Q: The target is a DUF304 domain-containing protein from Rotaria: MFDKFKHIENQAKTIFWRLDGEEWTRFLDYIHGPDRQWTYLPALSWFCCRRRSYERLMNRQYGHIILCEHGFIIDELHFISFRSFTLESIEVQNFGQDSSILGLRLHGRLTAGKSTRSIDFDLFAPSCIRREQLHAIAEQYKSKIPVSKV
The starting minibinder is: GEIDFSDEEVYRFARRLARGVRRNPEHEPFLFYILKDIYKYSGVDVEGVINKQSKKDRKILKRNLKVIKKIV

The predicted pose of the binder on its target:
Amino acid sequence: MFDKFKHIENQAKTIFWRLDGEEWTRFLDYIHGPDRQWTYLPALSWFCCRRRSYERLMNRQYGHIILCEHGFIIDELHFISFRSFTLESIEVQNFGQDSSILGLRLHGRLTAGKSTRSIDFDLFAPSCIRREQLHAIAEQYKSKIPVSKV
Amino acid sequence: GEIDFSDEEVYRFARRLARGVRRNPEHEPFLFYILKDIYKYSGVDVEGVINKQSKKDRKILKRNLKVIKKIV
């Protein structure tokens, strides 16, 4: 039995982003398309469904990004726990060729089995999310950055 | 952001979370907190959705919902 009750009062509220239509398909293309930023992580994505899930999710024309205290989830594709991903920085950033897409870049170290490597997780926000909301989310997540010594 | 979930979306999220916990029990806090907020804010009949899950997934979801109902 987990001791879940000890920390419930301190839990930050879960944030659910819905990306519709092109907002979703451009995000999928960014992370799994020809210029794949994340496709080398299928071993850590126990939700990850290779080619079939990509095609099915593109055709569905919507998806969700779930941001919570313990990590984040990209719809059916990725489940990133802060137990395996050590967050080092988080920034509000513009994405896309015309820099029109607001989102978050989470930089850190990902541990998979015996190996650890530096990685960026780039998350596209839906257009209804304002820059100040993104900054608030980034500030909440900064508490997960370990205090480090030189 | 807004939370706008259908029963089908909640079914998919719950299934994926439960399957994730079966593969890695250390991820159960993920399931708990996400399910808590879905239960509290979505308007979906989460108990009904859970009852439609497979036996293995339903077991995990129900033990978490039992705790959630005590604190909501």

A: All structures and outcomes here are computed predictions, not laboratory measurements.

Q: What happens with F to S at position 5 of the binder, together with L to P at position 17?

A: The pair is computed to be strongly unfavorable. Loop residue F5 rests on target F16 and H64, and L17 grazes target I73 and F79, but the variant has no reliable placement. Proline may disrupt the first helix, though neither replacement can be blamed alone.

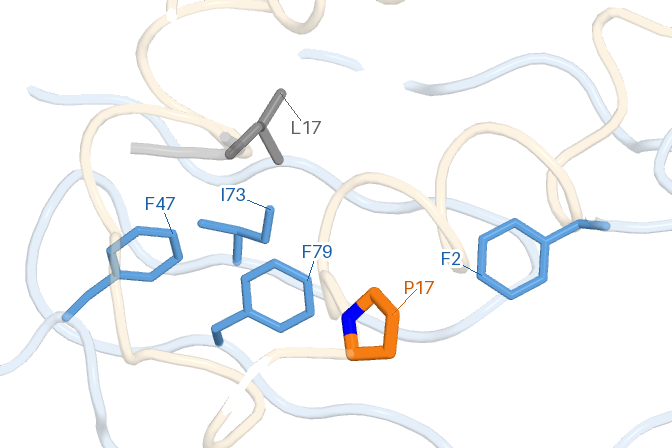
L to P at position 17, overlaid on the earlier pose, with the old side chain gray, the new orange and target residues, including I73 and F79, blue. Only one of the repeated predictions is pictured each time, with dashes for its possible hydrogen bonds; the discussion ignores those that don't recur across predictions.

Q: And E to Y at position 28?

A: This is expected to reduce affinity sharply, leaving the binding pose uncertain. E28, in the second helix, has no consistent target partner, so contacts don't explain the loss.

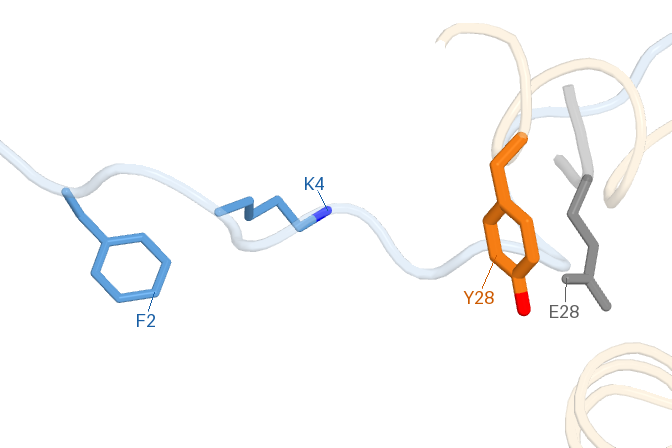
E to Y at position 28, with target F2 and K4.

Q: How about Y to E at position 33?

A: Predicted affinity is about unchanged. The ring lies against target I8, Q11 and H70, whereas glutamate meets target C68 and E69, hydrogen-bonding to the latter's backbone. Repulsion between the two acids may offset that bond.

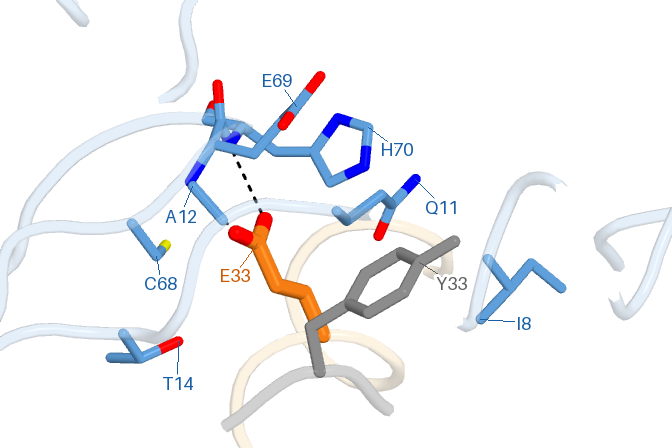
Y to E at position 33, with target I8, Q11, E69 and H70.

Q: What does H to D at position 27 do?

A: It is computed to be roughly neutral. Histidine's packing against target W46 and F79 gives way to a hydrogen bond with target S81 and a salt bridge with R83, apparently an even trade.

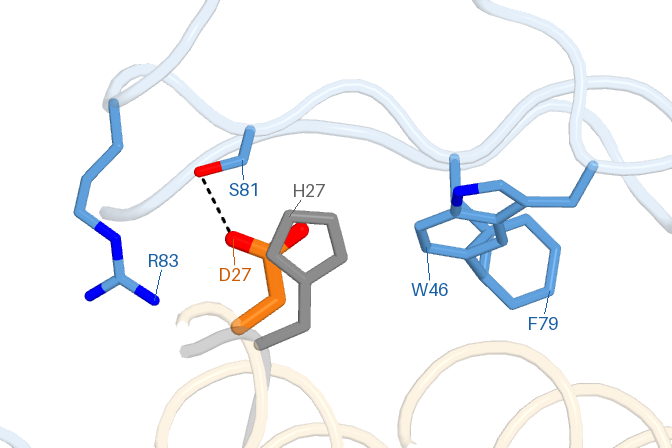
H to D at position 27, with target W46, F79, S81 and R83.

Q: What about E to W at position 2 with Y to S at position 33?

A: Little change in affinity is expected. Neither residue at position 2 steadily engages the target, and serine only skims target Q11, T14 and H70. Again, the ring at 33 seems dispensable.

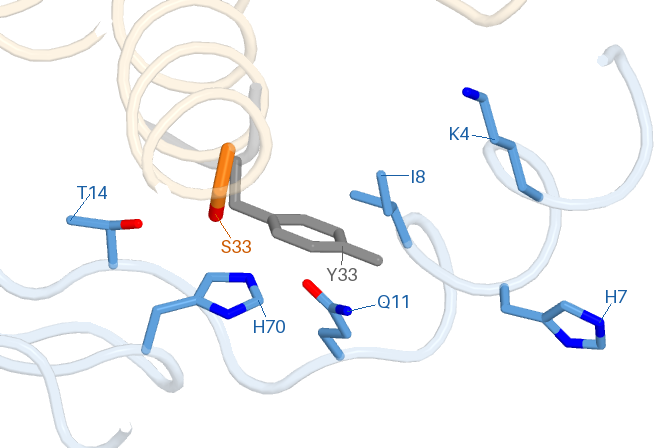
Y to S at position 33, with target I8, Q11, T14 and H70.

Q: And R to L at position 23?

A: The replacement is computed to be very unfavorable. R23, in the first helix, leans on target W46, and with leucine no dependable complex emerges. Arginine may suit that aromatic ring in a way a shorter, uncharged chain cannot.

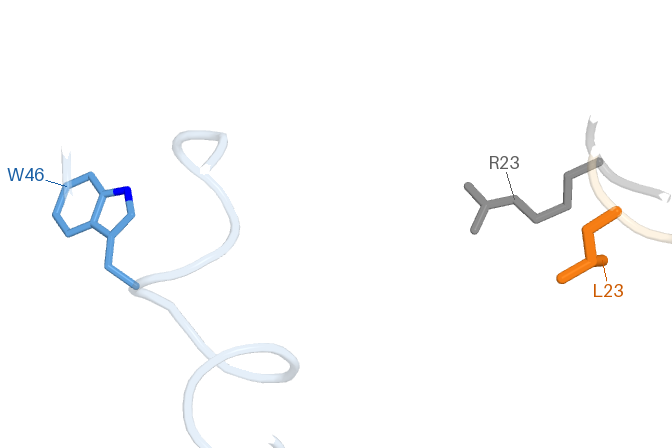
R to L at position 23, with target W46.

Q: How does F to L at position 5 fare?

A: It is expected to enhance affinity greatly, and this variant becomes the running best. Leucine keeps the contact with target F16 and gives up target H64. A smaller hydrophobic group may fit more easily, but the contacts alone don't explain the gain.

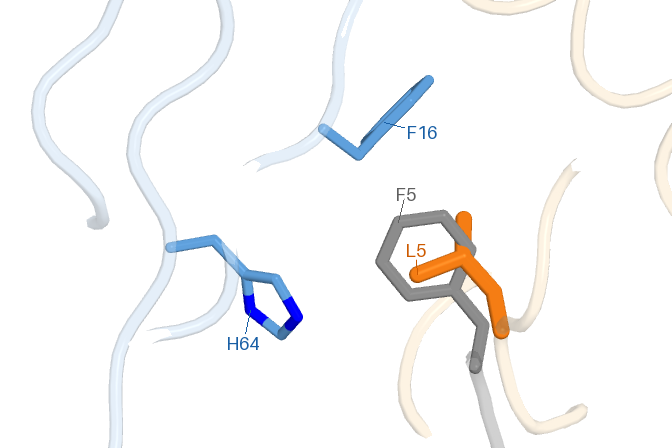
F to L at position 5, with target F16 and H64.

Q: On that design, what about P to E at position 29?

A: That is computed to be unfavorable. Both residues touch target H70, and glutamate adds a salt bridge to target R83, while binder E9 loses its packing against target H64. The new charge pair evidently brings no net benefit.

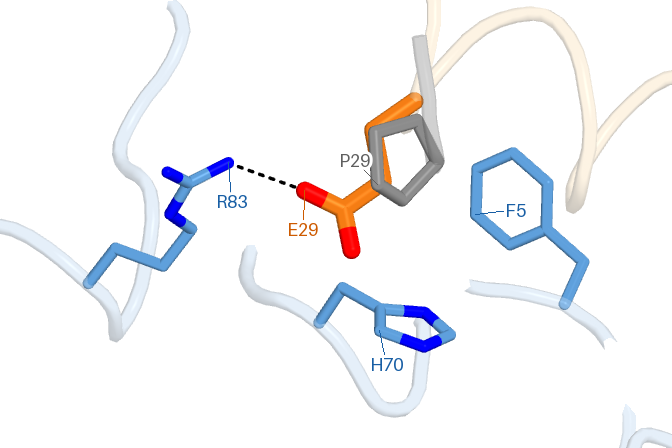
P to E at position 29, with target F5, H70 and R83.

Q: And Y to R at position 41?

A: Affinity is expected to be greatly reduced. Tyrosine lies against target K13, and the arginine variant cannot be placed with confidence. A positive charge beside that lysine may be repelled.

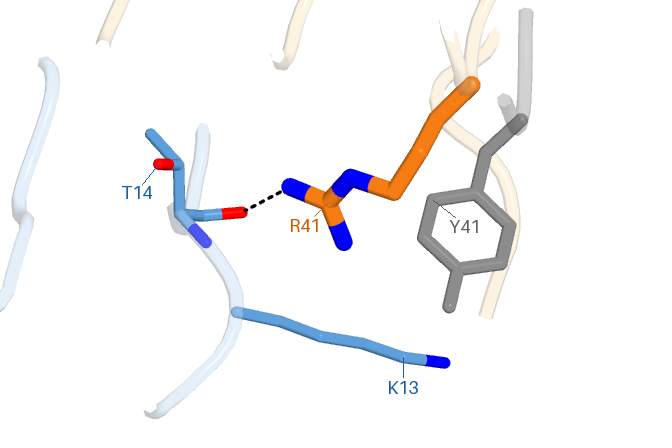
Y to R at position 41, with target K13 and T14.

Q: What of P to Y at position 29 with Y to W at position 41?

A: Together they are computed to be strongly unfavorable. Y29 retains target H70 and adds hydrogen bonds to target S81 and R83. W41 stays against target K13, which loses its salt bridge with binder E2. The contacts don't settle which replacement is responsible.

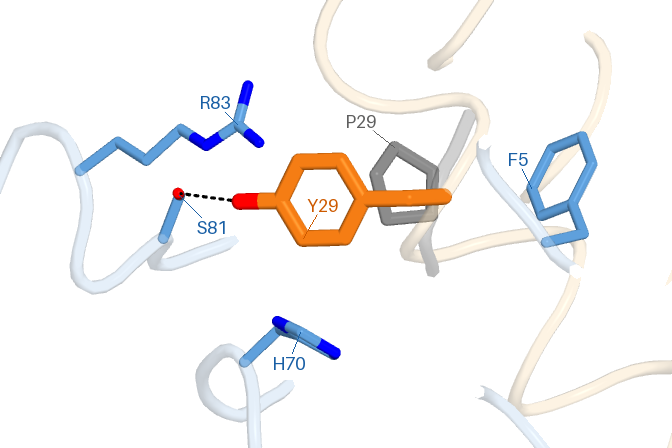
P to Y at position 29, with target H70, S81 and R83.

Q: What does R to I at position 16 do?

A: It is computed to be highly favorable and joins L5 in the running best. Arginine forms a salt bridge with target E76 but sits near the positive target R56. Isoleucine fits against target D75, E76 and F79, and binder E9 gains a hydrogen bond to target H64. Less repulsion and new packing probably outweigh the lost bridge.

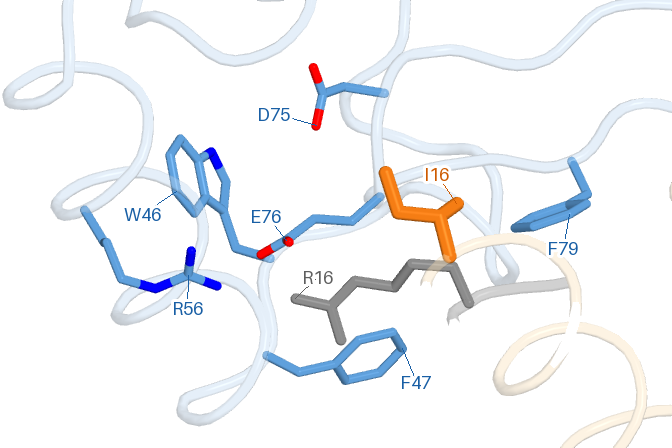
R to I at position 16, with target R56, D75, E76 and F79.

Q: And I to T at position 3?

A: Expected affinity holds about level, so I3 stays. Both side chains reach target F16 from the loop, and threonine's methyl group may be enough there.

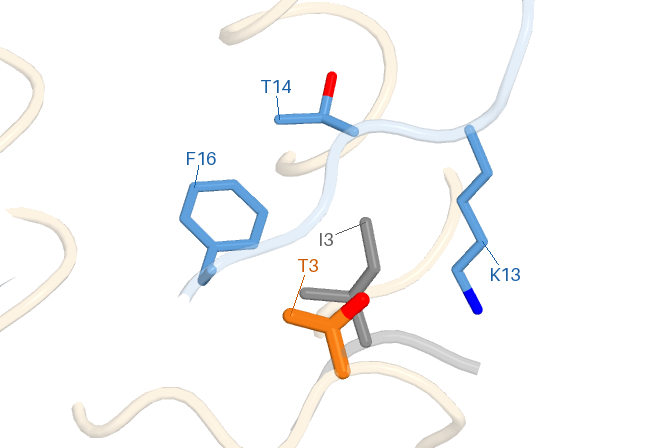
I to T at position 3, with target K13, T14 and F16.

Q: With I16 in place, how does P to E at position 29 fare?

A: This time it is computed to be about neutral, and is not kept. Glutamate again touches target H70 and pairs with R83, while binder Y33 and Y41 regain target Q11 and K13, respectively. Its effect seems to depend on the surrounding design.

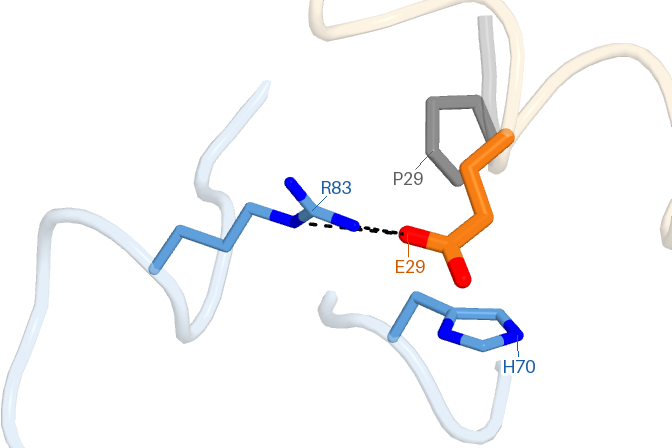
P to E at position 29, with target H70 and R83.

Q: What about F to N at position 30?

A: This is expected to reduce affinity severely. F30 nestles among target C68, H70 to I73, and F79 to S81; with asparagine, no trustworthy pose is found. A small polar amide probably cannot fill this largely hydrophobic pocket.

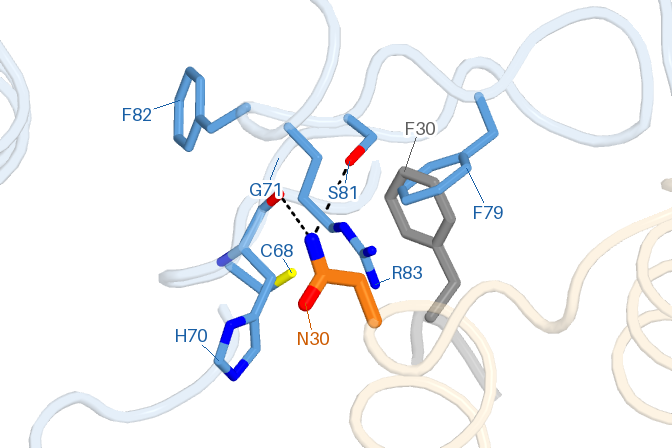
F to N at position 30, with target C68, H70, G71 and F79.

Q: And D to S at position 37?

A: Serine is computed to be very unfavorable. Aspartate sits against target T14 and hydrogen-bonds to both its side chain and backbone. Serine keeps only the side-chain bond, suggesting that the longer reach matters.

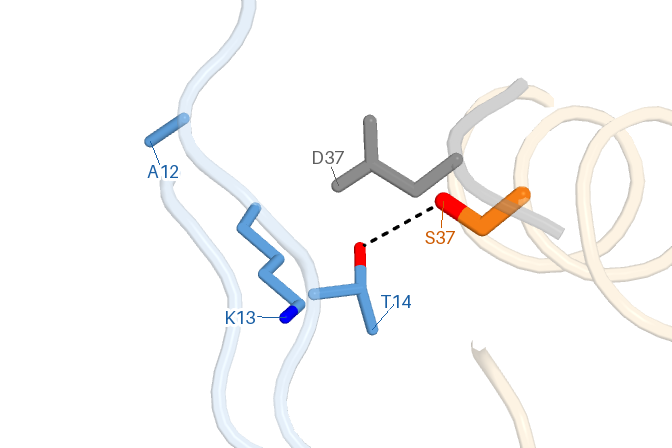
D to S at position 37, with target A12, K13 and T14.

Q: How about P to D at position 29?

A: It is expected to reduce affinity. Aspartate pairs with target R83 but gives up proline's contact with target H70, and binder I16 loses target F79. The lost packing may cost more than the salt bridge returns.

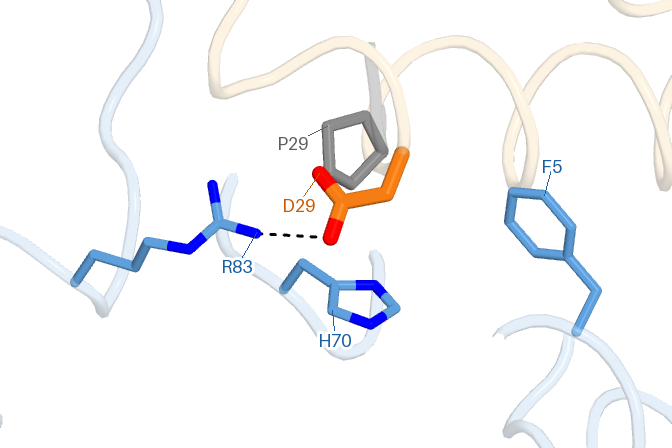
P to D at position 29, with target F5, H70 and R83.

Q: What happens with E to T at position 9 plus D to R at position 37?

A: The combination is computed to be strongly unfavorable. Position 9 trades its salt bridge to target R18 and hydrogen bond to H64 for a bond to target Y62. R37 keeps the backbone bond to target T14 and touches F16, but loses the side-chain bond. The binder also shifts, and either replacement could be responsible.

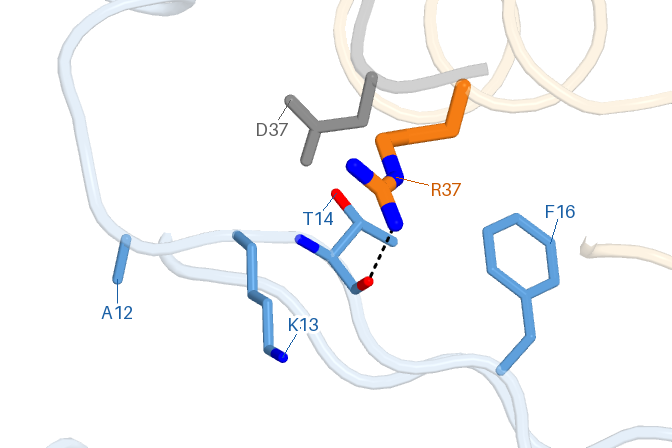
D to R at position 37, with target K13, T14 and F16.

Q: And F to I at position 13 with F to M at position 30?

A: This variant is expected to enhance affinity and becomes the running best. I13 keeps target F16, H64 and I66, while M30 holds the old pocket apart from target S81. Binder R12 gains a hydrogen bond to target Y62. Nonaromatic hydrophobic chains may settle in better, though neither replacement earns the credit alone.

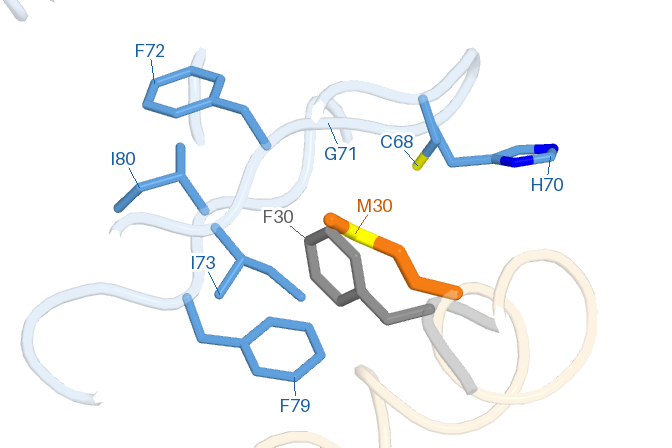
F to M at position 30, with target C68, F72, I73 and F79.

Q: Which design is best overall?

A: The one carrying L5, I13, I16 and M30, which has a confidently modelled interface and is expected to bind far better than the start: GEIDLSDEEVYRIARILARGVRRNPEHEPMLFYILKDIYKYSGVDVEGVINKQSKKDRKILKRNLKVIKKIV

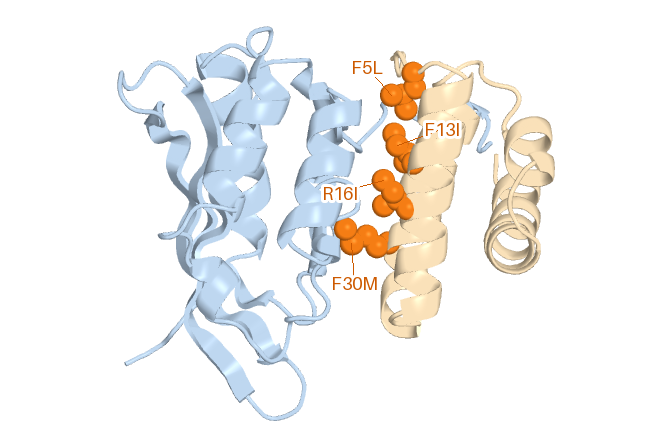
The final complex, with the target pale blue, the binder pale orange and the changed side chains as orange spheres.

Q: What does this target want from a binder?

A: The predictions favor hydrophobic side chains on two neighboring patches: binder L5, I13, I34 and I38 around target F16, and binder M30 in the pocket by target I73 and F79. Aromatic rings are not required at 5, 13 or 30, and isoleucine is preferred to arginine at 16.

Around that core, they favor polar anchors: binder D37 bonding to target T14, E9 to target R18 and H64, and R12 to target D75. Binder positions 3, 27 and 33 tolerate the replacements tried.

They disfavor asparagine at 30, serine at 37, arginine at 41, leucine at 23 and tyrosine at 28. Proline is best left at 29, where adding a salt bridge brings no predicted gain.